A lone tyrosine stands out among the small, polar and aliphatic side chains on one β-sheet face of a bacterial hemagglutinin. That face is the target here, and the binder is a 66-residue minibinder that meets it with two helices.

Target sequence: MRYETNADGSVNYSVLNLGDGSGGTTRIGNVSAAVNDTDAVNYAQLKRSVEEANTYTDQKMGEMNSKIKGVENKMSGGIASAMAMAGLPQAYAPGANMTSIAGGTFNGESAVAIGVSMVSESGGWVYKLQGTSNSQGDYSAAIGAGFQW

Starting binder: SERAERIVANLEAQYRRLARQERAGMRRQMERNGASEAELEKMERMFDKLDRIFQVILAILYELLN

Computed backbone of the complex, before any changes:
């Protein structure tokens, strides 16, 4: 092994070459663990660092997957609530009032909805109030009004 | 007003009937399907929360009718 040579013939102490010029490579055995920033790292240190990085990554991926599942469940509960509200019938006859109940389910989550609706005495105005509770423990509400002729 | 009170009372009575029927029906279906006690309790809490929002709806409706 030798240091390389500069173009002017002087020794280049920045480059150490271990080969014999034939294209072969050399393994360096018995390298102590690096301590200073300019030390060579041995394979045991690299292997440990990779294992630690992989362990950290696996932990973070597990935390992320749990969070994603929680968000999916919350959103599925919201969709179930919306489906339950969409299933509520309403009053249609002039002067009529209605209390209604409906259910909905989506992707393993469920909801129940209730509504009250009223039609004006003339029959022209219809309005409704709706509320839900879902399997995620979330509330939702809606209000609507319409005029018919 | 007396009209508002009558309307709200009728709507509440119908809600109590419908909610009781739906809660009991859902419980029976869940029990037939082997639901756990934890799953049944979750369903019961869902209906308890529905009762609460219905009271808010009735309160809003009473004010609108007066």
């Amino acid at each position: 092994m030798r240091y390389e040579t500069n173009a002017d013939g002087s020794v280049n102490y920045s480059v150490l070459n271990l080969g014999d010029g034939s294209g072969g490579t050399t393994r360096i055995g018995n390298v102590s663990a690096a301590v200073n920033d300019t030390d060579a790292v041995n394979y045991a240190q690299l292997k440990r660092s990779v294992e630690e990085a992989n362990t950290y990554t696996d932990q973070k991926m597990g935390e992320m997957n749990s969070k994603i599942k929680g968000v999916e469940n919350k959103m599925s509960g919201g969709i179930a609530s919306a489906m339950a509200m969409a299933g509520l019938p309403q009053a249609y006859a002039p002067g009529a009032n209605m209390t209604s109940i409906a259910g909905g389910t989506f992707n393993g989550e469920s909801a129940v909805a209730i509504g009250v609706s009223m039609v004006s005495e003339s029959g022209g105005w219809v309005y409704k109030l709706q509320g839900t509770s879902n399997s995620q423990g979330d509330y939702s509400a809606a209000i609507g009004a319409g005029f018919q002729w | 007003s007396e009209r508002a009170e009558r309307i709200v009372a009728n709507l509440e009575a119908q809600y109590r009937r419908l909610a009781r029927q739906e809660r009991a029906g859902m419980r029976r279906q869940m029990e037939r399907n082997g639901a756990s006690e934890a799953e049944l309790e979750k369903m019961e809490r869902m209906f308890d929360k529905l009762d609460r929002i219905f009271q808010v709806i009735l309160a809003i409706l009473y004010e609108l009718l007066n």

All structures and binding effects below come from computation rather than measurement, so they may be mistaken. Each step makes substitutions in the working design, meaning the best binder so far. Every residue numbered above 66 belongs to the target.

Q: Should I expect E22→R/K49→V/I53→L to boost binding?

A: No, expect a decline. In the starting binder, E22 touches target I101, K49 hydrogen-bonds to the G137 backbone, and both K49 and I53 lean against Y139. The variant cannot be placed reliably. Valine cannot make lysine's side-chain hydrogen bond, but any of the three substitutions could be responsible.

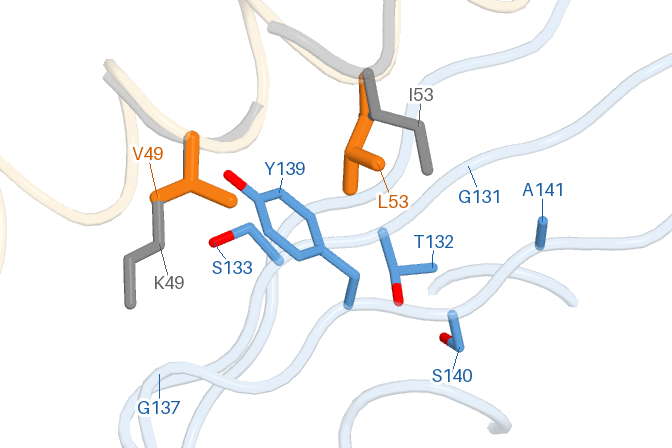
I53→L and K49→V overlaid on the earlier pose near target G131, G137 and Y139, with old side chains gray, new ones orange and target residues blue. Here and below, any dashes link polar atoms that lie close in one sampled model; the description keeps to bonds found in a majority of the models.

Q: True or false: M46→H is predicted to cost the binder some binding.

A: True, predicted binding is lost. M46, on helix 2, lies against target V112, S133 and N134, and its backbone hydrogen-bonds to S133. Histidine's contacts are uncertain, but its rigid, polar ring may follow this surface less well than flexible methionine.

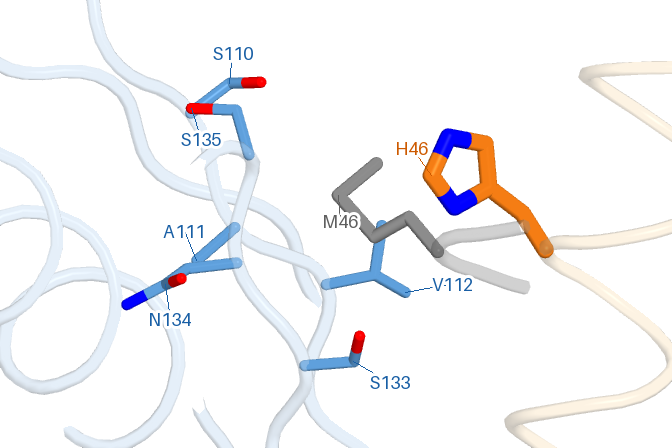
M46→H beside target V112, S133 and N134.

Q: Relative to the working design, is the L50→R variant predicted to bind more tightly or more loosely?

A: More loosely. Binder L50 sits mid-interface against target V112, A113, I114 and T132. No dependable structure emerges for the variant, though burying a charge in this largely nonpolar patch is a plausible penalty.

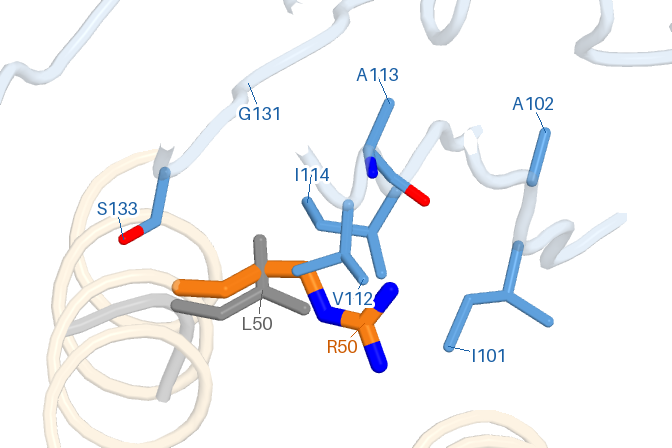
L50→R overlaid on the earlier pose near target V112, A113 and I114.

Q: Is K49→R/L50→V/I57→L an upgrade for binding?

A: No, it is a predicted downgrade. These helix 2 positions form a stripe across the sheet, with I57 meeting target V116, L129 and Q130. The new arrangement is unresolved. A shorter residue at 50 or different branching at 57 might loosen the fit, but the effects cannot be separated.

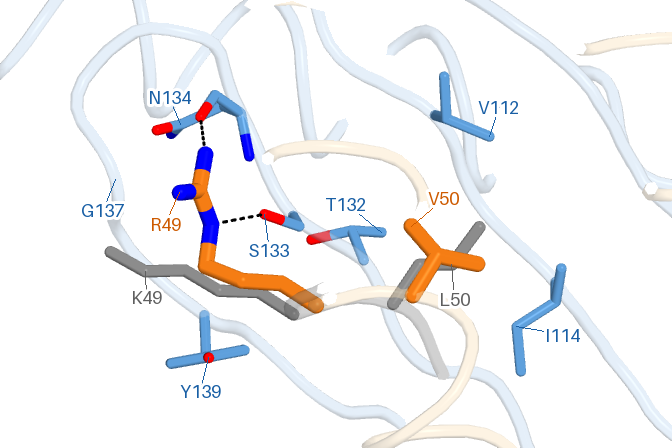
L50→V and K49→R near target V112, I114 and Y139.

Q: How does predicted affinity change with M46→Q?

A: It falls. Glutamine has about methionine's reach, but ends in a polar amide. With no trustworthy pose to inspect, one can only infer that the patch around target V112 prefers a greasier partner than glutamine or histidine.

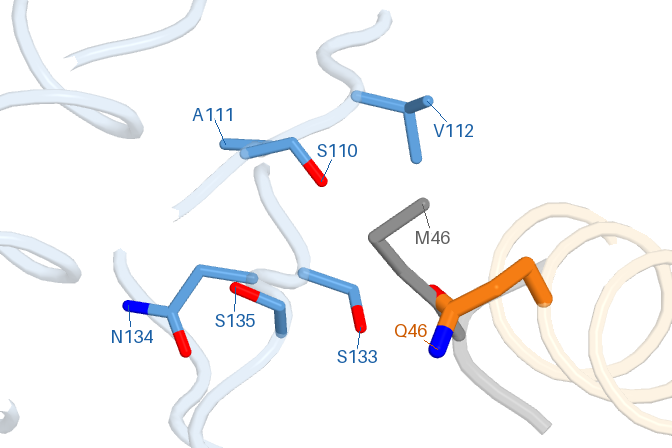
M46→Q beside target A111, V112 and S133.

Q: Should I expect L61→R to strengthen binding?

A: Yes, a large boost is predicted. Near the end of helix 2, leucine touches only target M118. Arginine keeps that contact, reaches V116 and hydrogen-bonds to N97, while binder L18 picks up target S100. Its long stem probably supplies nonpolar contact while its tip finds a polar partner. This variant replaces the start as the working design.

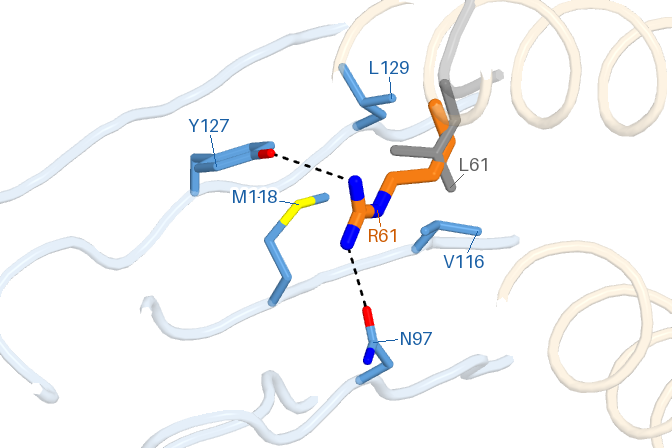
L61→R with target N97, V116 and M118.

Q: True or false: L11→H would give up some binding.

A: False, it gains predicted binding. On helix 1, L11 touches target V116 and hydrogen-bonds through its backbone to T99. Histidine still meets V116 and bonds to T99, and adds contact with N97 and M98, although binder F54 loses V116. A polar ring seems to suit this partly polar strand. H11 joins R61 in the working design.

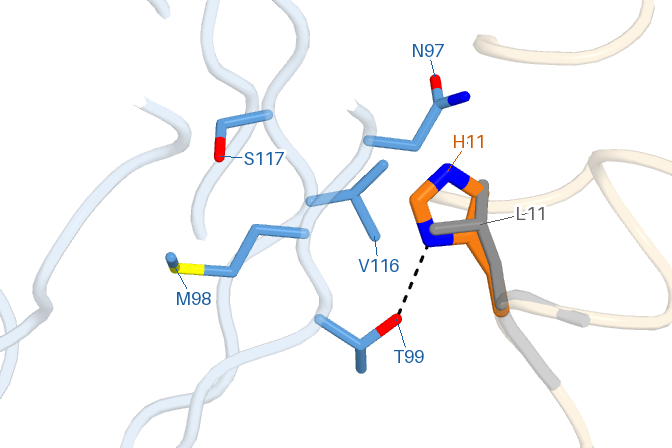
L11→H with target N97, M98, T99 and V116.

Q: Is the H11→T/F47→V/L64→Y variant a tighter or a looser binder than the working design?

A: Much looser, by prediction. Beforehand, H11 spans target N97 to T99, F47 touches V112, and L64 has no lasting target contact. The variant's placement is unclear. Shrinking two contacting side chains may leave gaps, but no single substitution can be blamed.

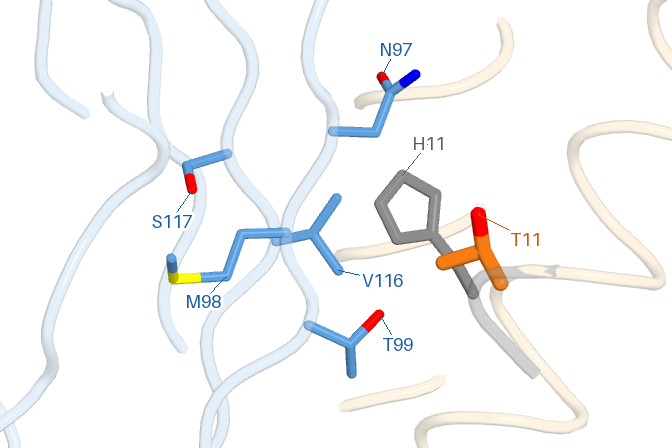
H11→T overlaid on the earlier pose near target N97, M98 and T99.

Q: Is I53→K an upgrade over the working design?

A: No, it is a large predicted downgrade. Lysine keeps isoleucine's contacts with target G131 and Y139 and adds A141. However, binder K49 loses its hydrogen bond and contact with G137, and L50 trades target A113 for S133. A charge in this nonpolar seat probably costs solvation and unsettles its neighbors.

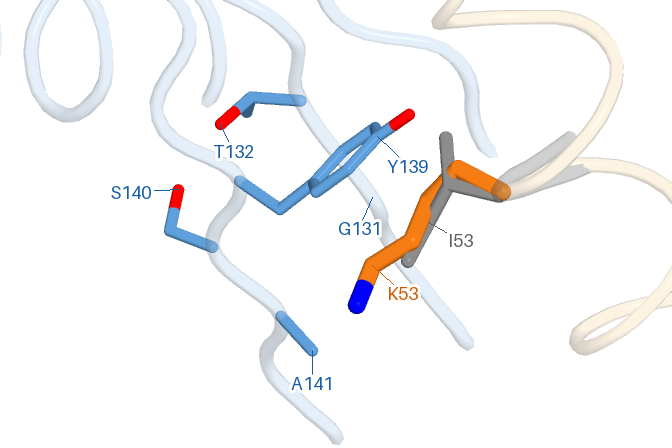
I53→K with target G131, Y139 and A141.

Q: What happens to predicted affinity with K42→Y?

A: It falls sharply. Binder K42 rests against S135 in a target loop. Tyrosine preserves that contact and adds hydrogen bonds to the S135 and G137 backbones, while binder K49 loses its packing against G137. These contacts do not readily explain so large a drop.

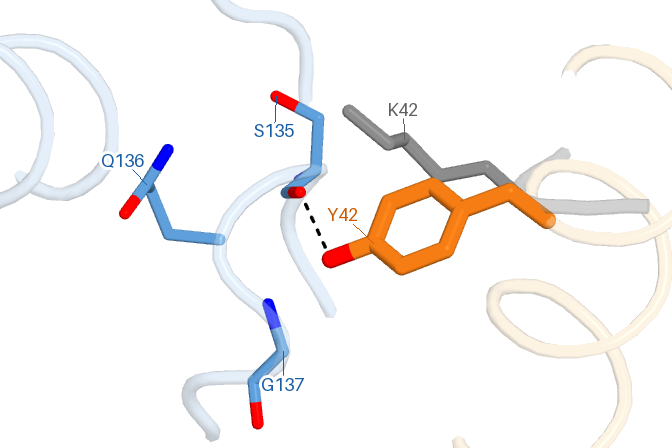
K42→Y beside target S135, Q136 and G137.

Q: Should I expect a boost in binding from E22→F?

A: No, expect essentially no change. On helix 1, glutamate touches only target I101, whereas phenylalanine also covers A102, G103 and V112. Binder K49 again stops packing against G137. The wider footprint brings no clear predicted benefit, so the working design keeps E22.

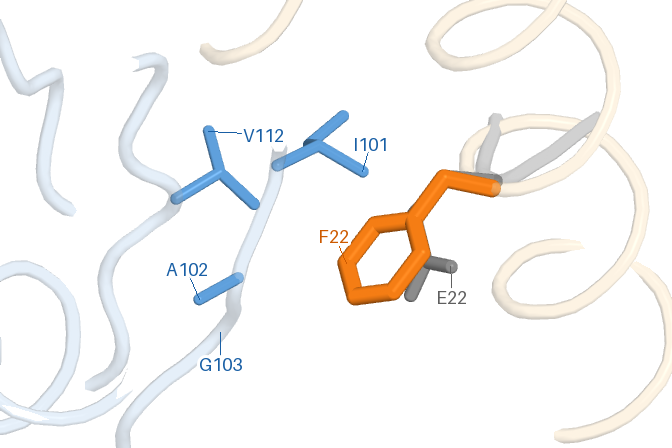
E22→F with target I101, A102, G103 and V112.

Q: True or false: I7→F/M46→N/L50→V would weaken binding.

A: True, and the predicted loss is large. Binder I7 only grazes target N97, but M46 and L50 together cover A111 through I114 and T132 through N134. The variant has no reliable pose. Shortening both central residues is a likely cause, though a contribution from F7 cannot be excluded.

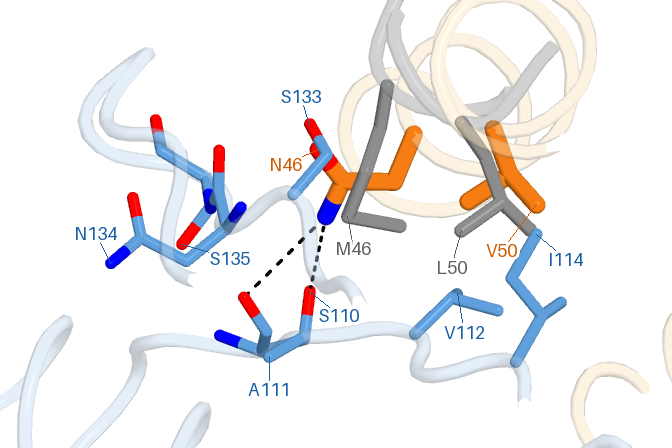
M46→N and L50→V near target V112, I114 and S133.

Q: Compared with the working design, does the K42→Q variant bind more tightly or more loosely?

A: More loosely, as modelled. Glutamine still touches target S135 and gains a hydrogen bond to its backbone, so the contacts offer no explanation. Both glutamine and tyrosine remove lysine's positive charge, which may matter even without a salt bridge to the target.

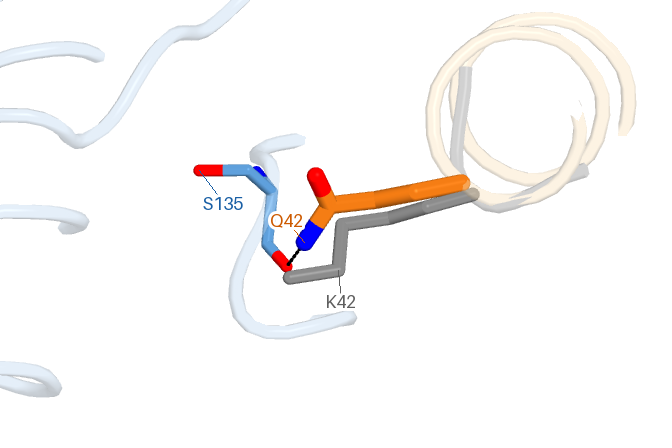
K42→Q beside target S135.

Q: Does I53→Q count as an upgrade for binding?

A: No, the prediction is a downgrade. Glutamine stays against target Y139 and hydrogen-bonds to the T132 and S140 backbones, and binder R52 gains a bond to Y139. But position 53 leaves G131, and K49 no longer nestles against G137. The new bonds may not repay the cost of stripping water from an amide.

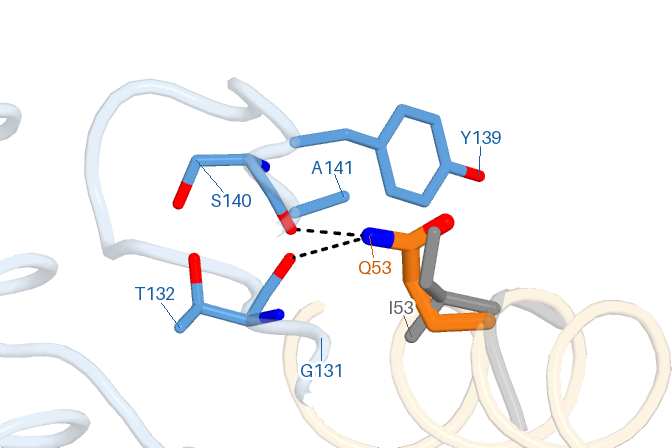
I53→Q with target G131, T132, Y139 and S140.

Q: How does predicted affinity respond to K49→R/F54→A/R61→V?

A: It rises. R49 exchanges lysine's bond to the target G137 backbone for bonds to S133 and the N134 backbone, while still lying against G137 and Y139. A54 touches I114 just as phenylalanine does. V61 gives up the N97 bond but retains V116 and M118. Arginine's branched head may anchor position 49 better while the smaller residues preserve the packing, but the credit belongs to the set. All three enter the working design.

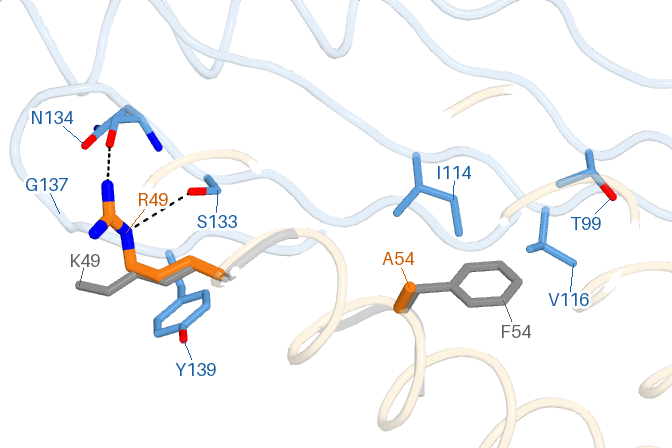
K49→R and F54→A with target I114, S133, N134 and Y139.

Q: Should I expect I53→N to improve binding?

A: No, a decline is predicted. Asparagine keeps target Y139 and bonds to the T132 backbone, but loses G131. Farther along the helix, binder A54 parts from I114 and V61 from V116. As with lysine and glutamine, a polar group seems a poor replacement for isoleucine's hydrocarbon.

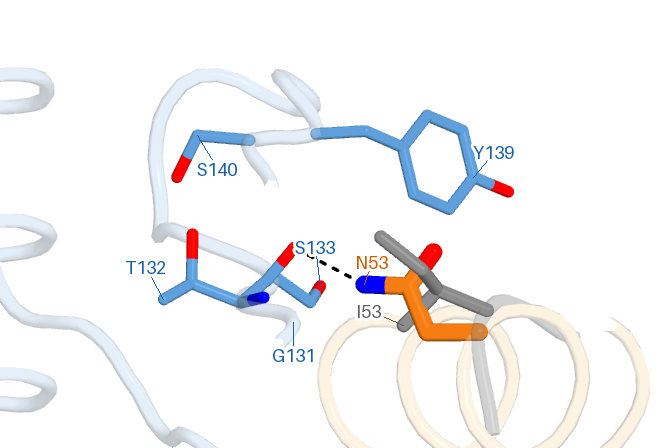
I53→N with target G131, T132 and Y139.

The best design overall carries L11→H/K49→R/F54→A/L61→V, and is predicted to bind far better than the start, with a confidently modelled interface.

Final binder: SERAERIVANHEAQYRRLARQERAGMRRQMERNGASEAELEKMERMFDRLDRIAQVILAIVYELLN

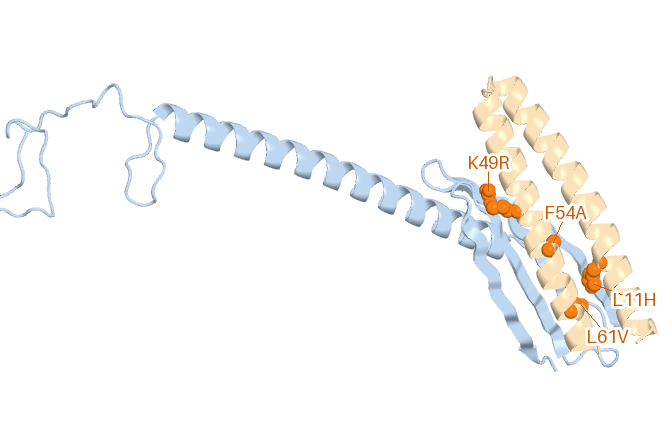
The whole final complex, with the target pale blue, the binder pale orange and side chains that differ from the start as orange spheres.

Against this target, the predictions favor a nonpolar stripe along binder helix 2: methionine at 46 over target V112 and S133, leucine at 50 over V112 to I114, and isoleucine at 53 against G131 and Y139. Binder I57, V61 and L65 extend the stripe over target L129, V116 and M118. At 61, arginine is strongly favored over leucine, and valine, seen only in combination, shares its reach to both V116 and M118. Alanine suffices at 54 in that same combination.

Around the stripe, the predictions favor particular polar residues: histidine at 11 beside target N97 and T99, lysine at 42 beside S135, and possibly arginine at 49 reaching S133 and N134. They disfavor polar or charged replacements at 46, 50 and 53, and at 42 and 53 extra hydrogen bonds to the target backbone do not make up for losing the original side chain.